Fitting a nanobody to Haloarcula marismortui L-malyl-CoA/beta-methylmalyl-CoA lyase

The surface this nanobody covers on L-malyl-CoA/beta-methylmalyl-CoA lyase (citE1) combines an exposed strand edge, hydrophobic patches and scattered charges. The binder meets it mainly through its third complementarity-determining loop, CDR3. All structures and binding effects here come from computation, not measurement.

Target sequence: MTRLCRTFQTAPAAIPNDNSAKFLVSGLTSKGFQAPDWLVPDIEDGTAPSMKDEAVDNIIEHIPDHADDFAGDILPRVEWAYDDANARERGIEQVTRLAEAVGEELDGFVFPKVGRLDDVRDAAGVIADAERDAGLPEGTLEMAIILETAPGRSDLREICQYATDSRLSGLVFGPVDYTAELGGRTLDGERPRWDGLLEALSNETSAADIVAIGGPFDQLFHERAGVTYYNAEGYADQVAYEATIGIDGSWSLHPKQTEQANRIHMPTVEEMERDLHKIESFNEAKREGTGAVVVDGQMVDEATYKNFANTVKTVRAIDETHPAQTEAYYDDDLLARARDVELIFG

Starting binder: QVQLVESGGGMVQPGGSLRLSCAASGFTFSSYEMSWVRRAPGKGPEWVSTISSSGGSTSYADSVKGRFTISRDNAKNTLYLQMNSLKPEDTALYYCARGFKTWYSGTLRYGMDVWGQGTQVTVSS

Co-folded model of the target and the binder:
Amino acid sequence: MTRLCRTFQTAPAAIPNDNSAKFLVSGLTSKGFQAPDWLVPDIEDGTAPSMKDEAVDNIIEHIPDHADDFAGDILPRVEWAYDDANARERGIEQVTRLAEAVGEELDGFVFPKVGRLDDVRDAAGVIADAERDAGLPEGTLEMAIILETAPGRSDLREICQYATDSRLSGLVFGPVDYTAELGGRTLDGERPRWDGLLEALSNETSAADIVAIGGPFDQLFHERAGVTYYNAEGYADQVAYEATIGIDGSWSLHPKQTEQANRIHMPTVEEMERDLHKIESFNEAKREGTGAVVVDGQMVDEATYKNFANTVKTVRAIDETHPAQTEAYYDDDLLARARDVELIFG
Amino acid sequence: QVQLVESGGGMVQPGGSLRLSCAASGFTFSSYEMSWVRRAPGKGPEWVSTISSSGGSTSYADSVKGRFTISRDNAKNTLYLQMNSLKPEDTALYYCARGFKTWYSGTLRYGMDVWGQGTQVTVSS
């Protein structure tokens, strides 16, 4: 069982508005299924260059007011780029200021545009220095990175291997910057799919027991005859694909997307009933001294049992963080079985 | 459950007036921009008017400017459309729609995510 992140919701930490922290506060105060597992206050691409200092100020001002009531994790995205010394310098200052002012309320940082493994180590060192300067225990603040450069992709395996004994806990795909760096383009409305990259990301993060998060879905709306309306089905299709190939979470640009992704990453009632039945049947047969077990025409052994156990582990992780969501999604009896069943293997 | 229920439609002669209402429930009405959209027979949807969450800012399609007035009462969770000087071209099913906005890629983007069932307005020619 790994770190919970069904949803990675970015929210601009400052916008040109009388209430410049509007979307940050909206993210911090979201309820029910609109509450993300990871909220990402965005200083980087979500905030205009002239507003970066105000974005940091807004995070410092608003996080303490809301962190105790926010069930998920809070990981600001700071400025960074493997090939831009000025961006790196601003990112270092942002991490330093945030760790000092609100490091006890934050869970970590997100670093965009990372390069090869050495650049990832440099970013981790920035967090380590900031922890030390702020008087925080070593390892208090975790790191996620956005895989969106050619050098970063080249070192994907090495970066994931580095994660096994470091603060690096997740990799996020950034398709827009990745496509641009490779010289890719959109033809006749066809956007790049990058399915092979997503499969590699799922594989290498699974080998390192860290989370993989898909890229944003920016086709937010349909338009017909001057009317613009939300593209629920397009986002649902992308999230479903990510879930089927083992991506742990999805990037969200709005609480509406967060609700969809949170629900899609939930095991369905049917999946939960099926997998619990197989686990319970196997456990009973094991107690009675029966060796191999066939349940509903399928032989259950240690390897297949672990697949069923993953369903229960996922529900338990969500339940620990967001019991209101699991209690709303599953009936009482089913949820009690998921909470109570013994996981012999896994 | 988010719900929008329109009322106040009917049959009226050209030059007449109607006032449409939309009752909202299941969400914090005062936090959302609201719109009126209409669908004429045999045509796709057409945006009519939008009002900000506070009611302080309004906008209108050119075809209705000066004749229609959008308003809201946040204490009653109700959206209104006052339609004056009605024309046969205004004959349509009128929908109340909830909007939302997000900030992405340096711009404010918005659209509509919930509609009611609509109320029919018929202007006899």

Numbering runs sequentially along each chain and follows no antibody scheme. Each trial alters the working design, the best binder so far, and is compared with it. Replacements lie in CDR3 unless stated otherwise.

1. Binder Lys101 grazes target Phe23 and His254, Trp103 rests on target Pro12, Ile15, Pro16 and Phe23, and Tyr104 meets target Asp218 and Leu253. Should lysine 101 to glutamate, tryptophan 103 to tyrosine and tyrosine 104 to arginine go forward together? Prediction: No; they seem to undermine binding. Glu101 and Arg104 form salt bridges with target Lys22 and Asp218 respectively, and Tyr103 keeps tryptophan's partners. The bridges may not repay the loss of the ring at 104.

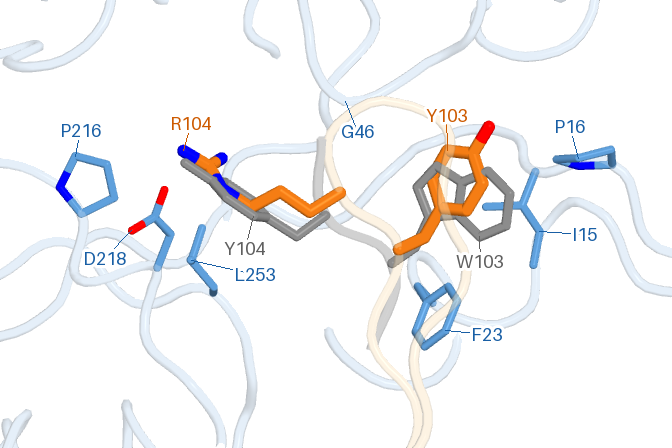
Tryptophan 103 to tyrosine and tyrosine 104 to arginine near target Phe23, Asp218 and Leu253, with old side chains gray, new ones orange and target residues blue. Each close-up shows one of several predicted models, with close polar atoms joined by dashes; the text goes by what most predictions agree on, which may be fewer bonds.

2. Binder Phe100 touches target Phe221, Tyr230 and His254, Trp103 covers the target's Phe23 patch, Arg109 meets target Phe221, and Met112 pairs backbones with target Thr228 and Tyr230. True or false: phenylalanine 100 to isoleucine, tryptophan 103 to methionine, arginine 109 to histidine and methionine 112 to threonine weaken binding? Prediction: True; the variant is expected to bind less well. Backbone pairing survives, but Met103 misses target Pro16 and binder Trp115 leaves target Tyr229. Removing two aromatic side chains may loosen the packing.

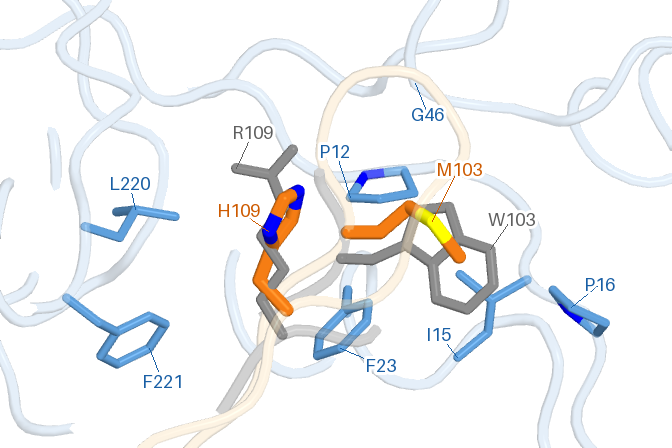
Tryptophan 103 to methionine and arginine 109 to histidine near target Pro16, Phe23 and Phe221.

3. Binder Gly99 has no steady partner, Trp103 covers the target's Phe23 patch, and Gly111 brushes target Phe221 and Thr228. Is binding better, worse or the same with glycine 99 to valine, tryptophan 103 to tyrosine and glycine 111 to serine? Prediction: Far worse. The binder cannot be placed reliably, so contacts offer no explanation. Possibly the loop needs glycine's flexibility or small size at one of these sites.

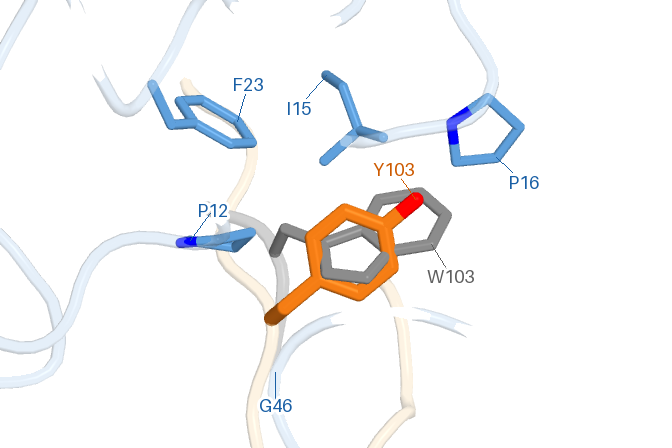
Tryptophan 103 to tyrosine with target Pro12, Ile15 and Phe23.

4. Binder Tyr104 lies against target Asp218 and Leu253, Arg109 meets target Phe221, and Tyr110 skims target Phe221 and Thr228. Do tyrosine 104 to valine, arginine 109 to methionine and tyrosine 110 to leucine strengthen binding? Prediction: No, modelled binding weakens. Val104 loses target Asp218, Met109 shifts to target Leu220, and Leu110 stays peripheral. As in trial 1, losing Tyr104 is a plausible cause.

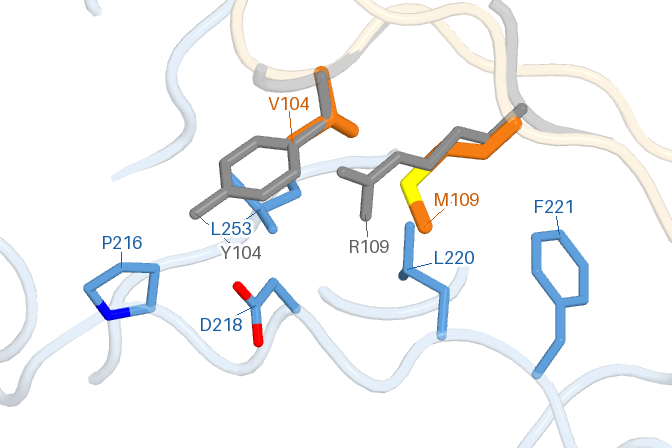
Tyrosine 104 to valine and arginine 109 to methionine near target Asp218, Leu220 and Leu253.

5. Binder Lys101 grazes target Phe23 and His254, Trp103 covers the target's Phe23 patch, and Ser105 lacks a steady contact. Do lysine 101 to glutamate, tryptophan 103 to tyrosine and serine 105 to arginine impair binding, as a colleague thinks? Prediction: No, computed binding is comparable. Tyr103 keeps the patch, while Glu101 forms a salt bridge with target Lys22 and Arg105 with target Asp45 and Asp177. The cost of stripping water from these charges may offset their attraction. The starting binder remains the working design.

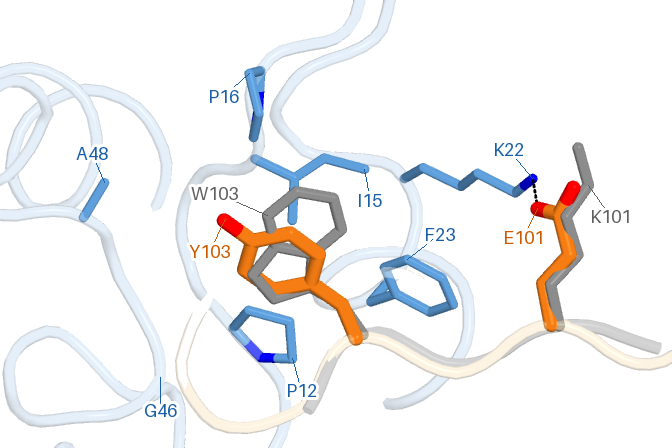
Tryptophan 103 to tyrosine and lysine 101 to glutamate near target Lys22 and Phe23.

6. Binder Thr102 touches target His254 and Trp103 the target's Phe23 patch, while binder Gly99 and Thr107 lack steady partners. Which way does binding move with glycine 99 to aspartate, threonine 102 to valine, tryptophan 103 to tyrosine and threonine 107 to lysine? Prediction: Slightly upward, and all four enter the working design. Only Val102 adds a partner, target Leu220. Trading a hydroxyl for a methyl may suit that hydrophobic neighbour, though the effect is not isolated.

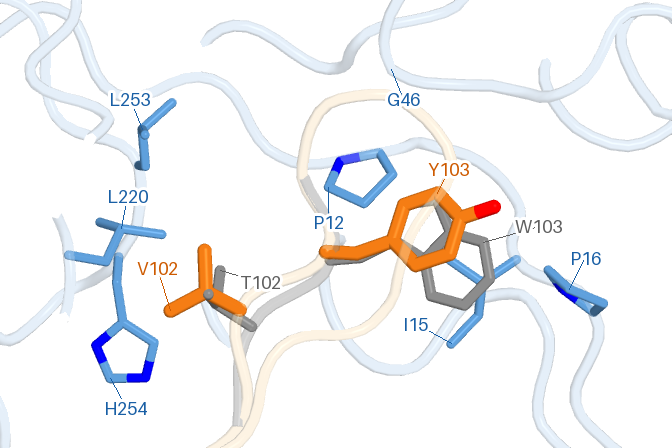
Tryptophan 103 to tyrosine and threonine 102 to valine near target Ile15, Leu220 and His254.

7. Binder Arg98 sits near the like charge of target Lys256, and Arg109 now only brushes target Asp218, Leu220 and Phe221. Should arginine 98 to aspartate and arginine 109 to tryptophan go forward? Prediction: No; they seem to weaken binding. Asp98 forms a salt bridge with target Lys256, and Trp109 lies against target Leu220 and Phe221. However, framework Val37 and Trp115 lose target Val227 and Tyr229, suggesting that the local gains shift the binder's seating.

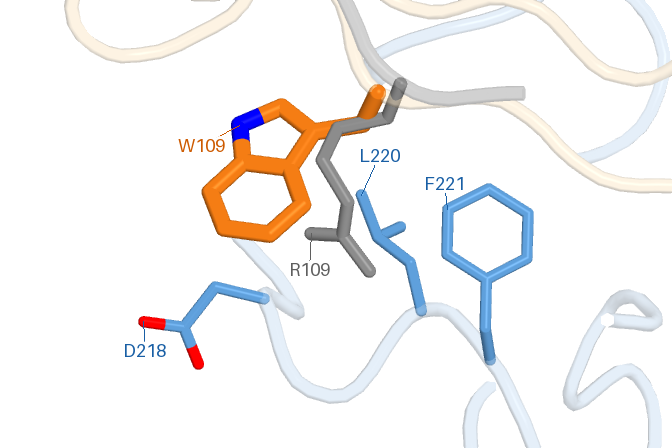
Arginine 109 to tryptophan beside target Asp218, Leu220 and Phe221.

8. Binder Asp99 has no steady partner, Lys101 grazes target Phe23 and His254, and Val102 touches target Leu220 and His254. True or false: aspartate 99 to glycine, lysine 101 to glutamate and valine 102 to tryptophan reduce binding? Prediction: True; it is expected to fall sharply. Trp102 adds target Phe221 and Glu101 pairs with target Lys22, but binder Met112 loses its backbone hydrogen bond to target Tyr230. The rigid indole may disturb strand pairing, and losing Lys101 may also contribute.

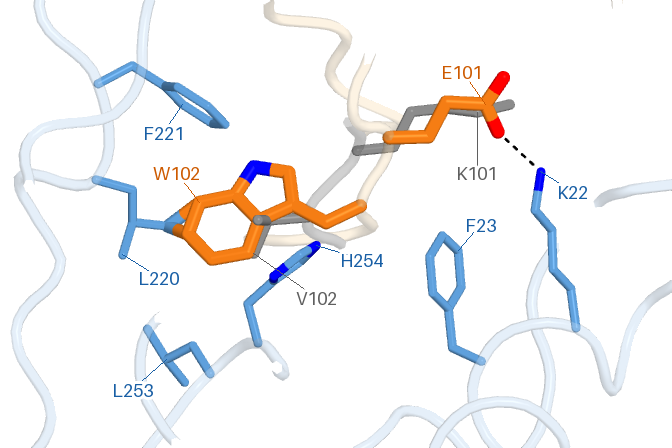
Valine 102 to tryptophan and lysine 101 to glutamate near target Lys22, Phe221 and His254.

9. Binder Asp99 and Lys107 make no lasting contact, Val102 touches target Leu220 and His254, and Tyr110 skims target Phe221 and Thr228. Is binding better, worse or the same with aspartate 99 to glycine, valine 102 to methionine, lysine 107 to threonine and tyrosine 110 to threonine? Prediction: Better, and all four are kept, restoring the original residues at 99 and 107. Met102 reaches target Leu220, Phe221, Tyr230, Leu253, His254 and Gln257, while the other replacements gain no partners. A long, flexible side chain probably fills this recess better than short valine or rigid tryptophan.

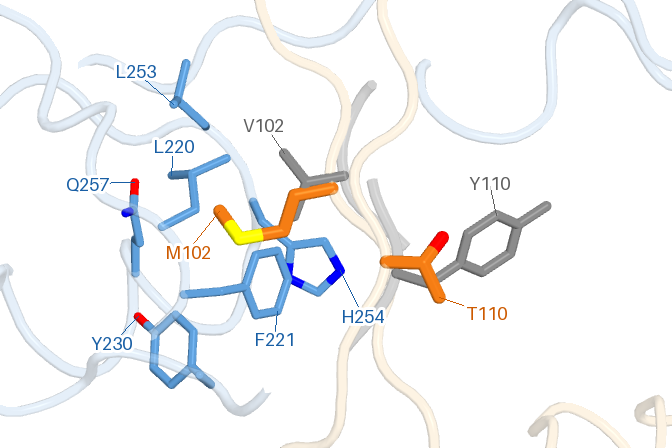
Valine 102 to methionine and tyrosine 110 to threonine near target Phe221, Tyr230 and His254.

10. Framework Pro45 rests on target Arg224 and Val227, and binder Met102 fills the recess by target Phe221. Do proline 45 to arginine and methionine 102 to valine bring stronger binding? Prediction: No, computed binding weakens. Arg45 makes only glancing contact, and Val102 reaches just target Leu220 and His254. Lost packing at either site could be responsible.

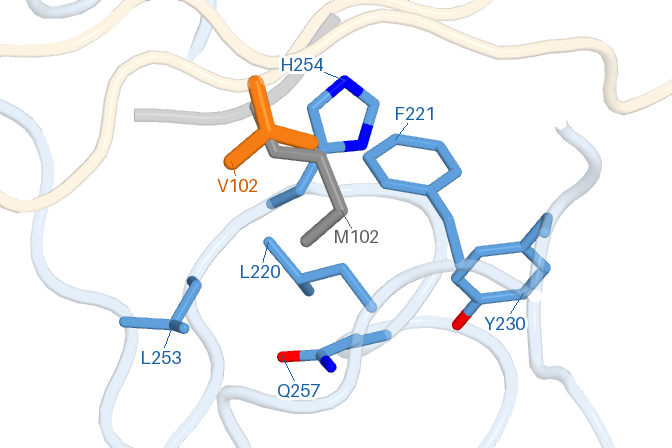
Methionine 102 to valine among target Leu220, Phe221, Tyr230 and His254.

11. Binder Ser59, in CDR2, and Leu108 currently lack steady contacts, while Arg109 lies on target Leu220 and Phe221. Is it true, as a colleague suspects, that serine 59 to tyrosine, leucine 108 to tyrosine and arginine 109 to lysine impair binding? Prediction: No, modelled binding is slightly stronger, and all three join the working design. Tyr108 reaches target Phe23, Lys109 keeps arginine's partners, and Tyr59 finds none. Binder Tyr104 also gains a hydrogen bond to target Asp218. That bond or the new aromatic contact may explain the gain.

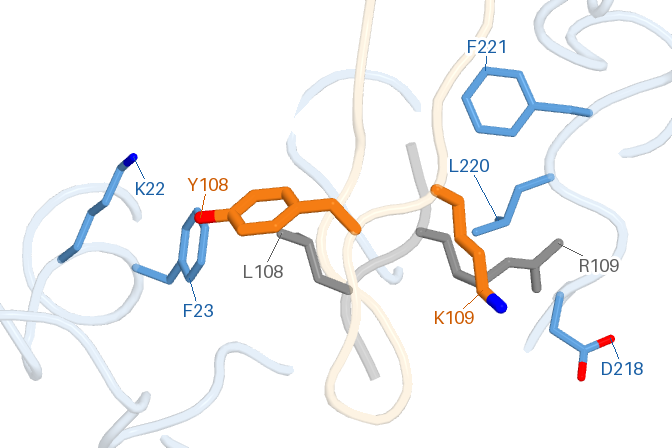
Arginine 109 to lysine and leucine 108 to tyrosine near target Phe23, Leu220 and Phe221.

12. Framework Pro45 touches target Val227, and binder Lys109 meets target Leu220 and Phe221. Which way does binding move with proline 45 to arginine and lysine 109 to arginine? Prediction: No clear change, so neither is kept. Arg45 hydrogen-bonds to target Tyr229 and Arg109 to the backbone of target Asp218, but binder Tyr104 loses its bond to that aspartate. Gains and losses may cancel.

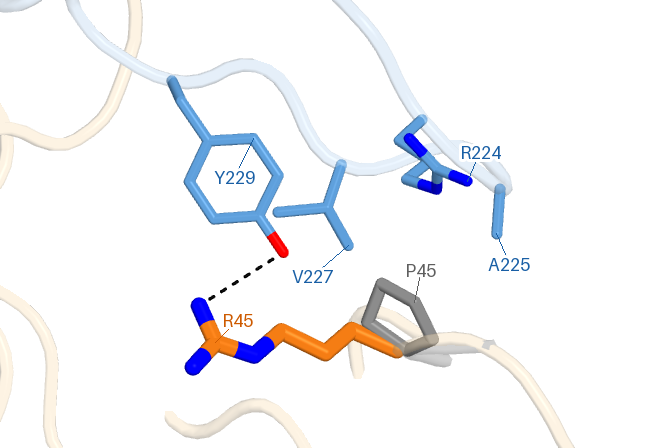
Proline 45 to arginine near target Val227 and Tyr229.

13. With framework Pro45 resting on target Val227, should proline 45 to arginine go forward alone? Prediction: Optional; binding seems unaffected, and proline stays. Arg45 lies against target Tyr229 instead, apparently an even trade. This points to the loss of Met102 as the likelier cause in trial 10.

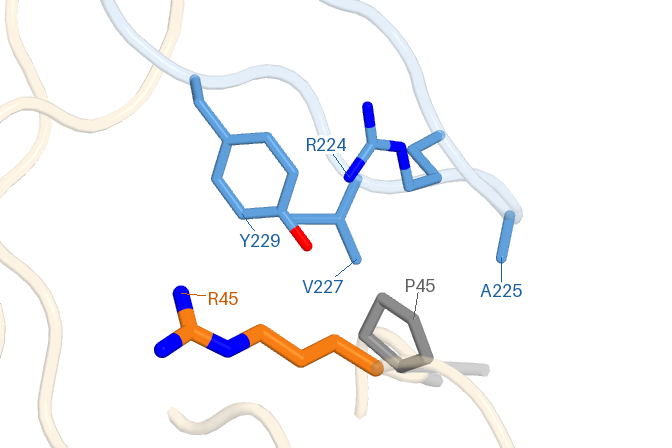
Proline 45 to arginine beside target Arg224, Val227 and Tyr229.

14. Binder Tyr103 covers target Pro12, Ile15 and Phe23. True or false: with tyrosine 103 to leucine, the binder holds the target less well? Prediction: True, computed binding declines. Leu103 retains only target Phe23. An aromatic ring probably spans this hydrophobic patch in a way that leucine cannot.

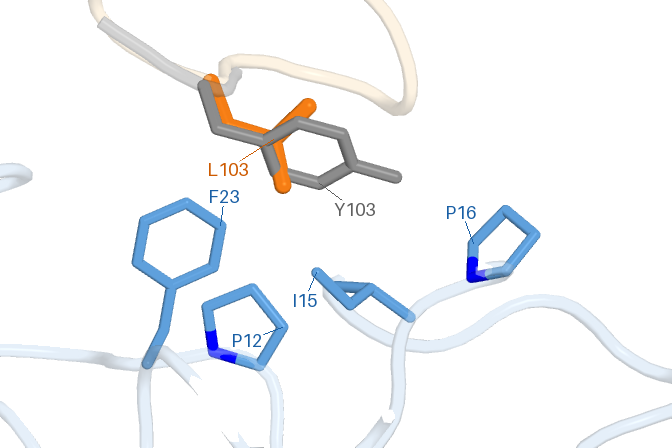
Tyrosine 103 to leucine near target Pro12, Ile15 and Phe23.

15. Framework Pro45 touches target Val227, and binder Lys101 merely grazes target His254. Is binding better, worse or the same with proline 45 to arginine and lysine 101 to threonine? Prediction: Far worse. Arg45 meets target Tyr229 as before, and Thr101 still only grazes the histidine. Since Arg45 alone is neutral, the replacement at 101 is implicated, though its own contacts do not explain why. Binder Met102 loses target Tyr230 and Lys109 loses target Leu220, hinting at a reshaped loop.

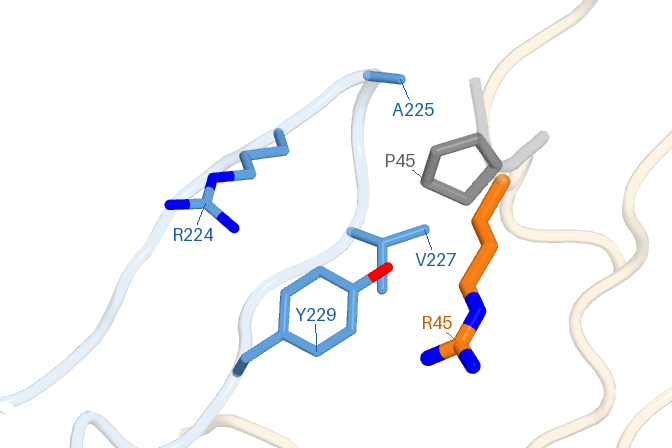
Proline 45 to arginine with target Arg224, Ala225, Val227 and Tyr229.

The best design overall comes from trial 11 and differs from the start by carrying Tyr59, Met102, Tyr103, Tyr108, Lys109 and Thr110. It is predicted to bind far better than the starting binder, with moderate confidence in the modelled interface.

Final binder: QVQLVESGGGMVQPGGSLRLSCAASGFTFSSYEMSWVRRAPGKGPEWVSTISSSGGSTYYADSVKGRFTISRDNAKNTLYLQMNSLKPEDTALYYCARGFKMYYSGTYKTGMDVWGQGTQVTVSS

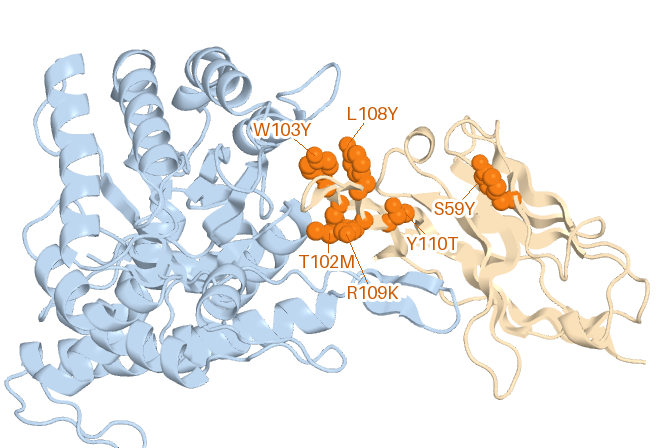
The whole final complex, with the target pale blue, the binder pale orange and side chains that differ from the start as orange spheres.

The predictions favor a long, flexible hydrophobic side chain at binder position 102, among target Leu220, Phe221, Tyr230 and His254, and an aromatic ring at 103 across target Pro12, Ile15 and Phe23. Less directly, they support Tyr104 against target Asp218 and Leu253, and Tyr108 against target Phe23. The interface also rests on binder Phe100 among the target's aromatic rings, Met112 pairing backbones with target Thr228 and Tyr230, Asp113 forming a salt bridge with target Lys256, and framework packing around target Val227 and Tyr229. Binder position 45 accepts proline or arginine, and 109 appears to accept lysine or arginine.

The predictions also favor keeping binder Lys101 and, more tentatively, Gly111, despite their faint contacts. They discourage leucine at 103, probably tryptophan at 102, and reliance on added salt bridges, which accompany no predicted improvement here.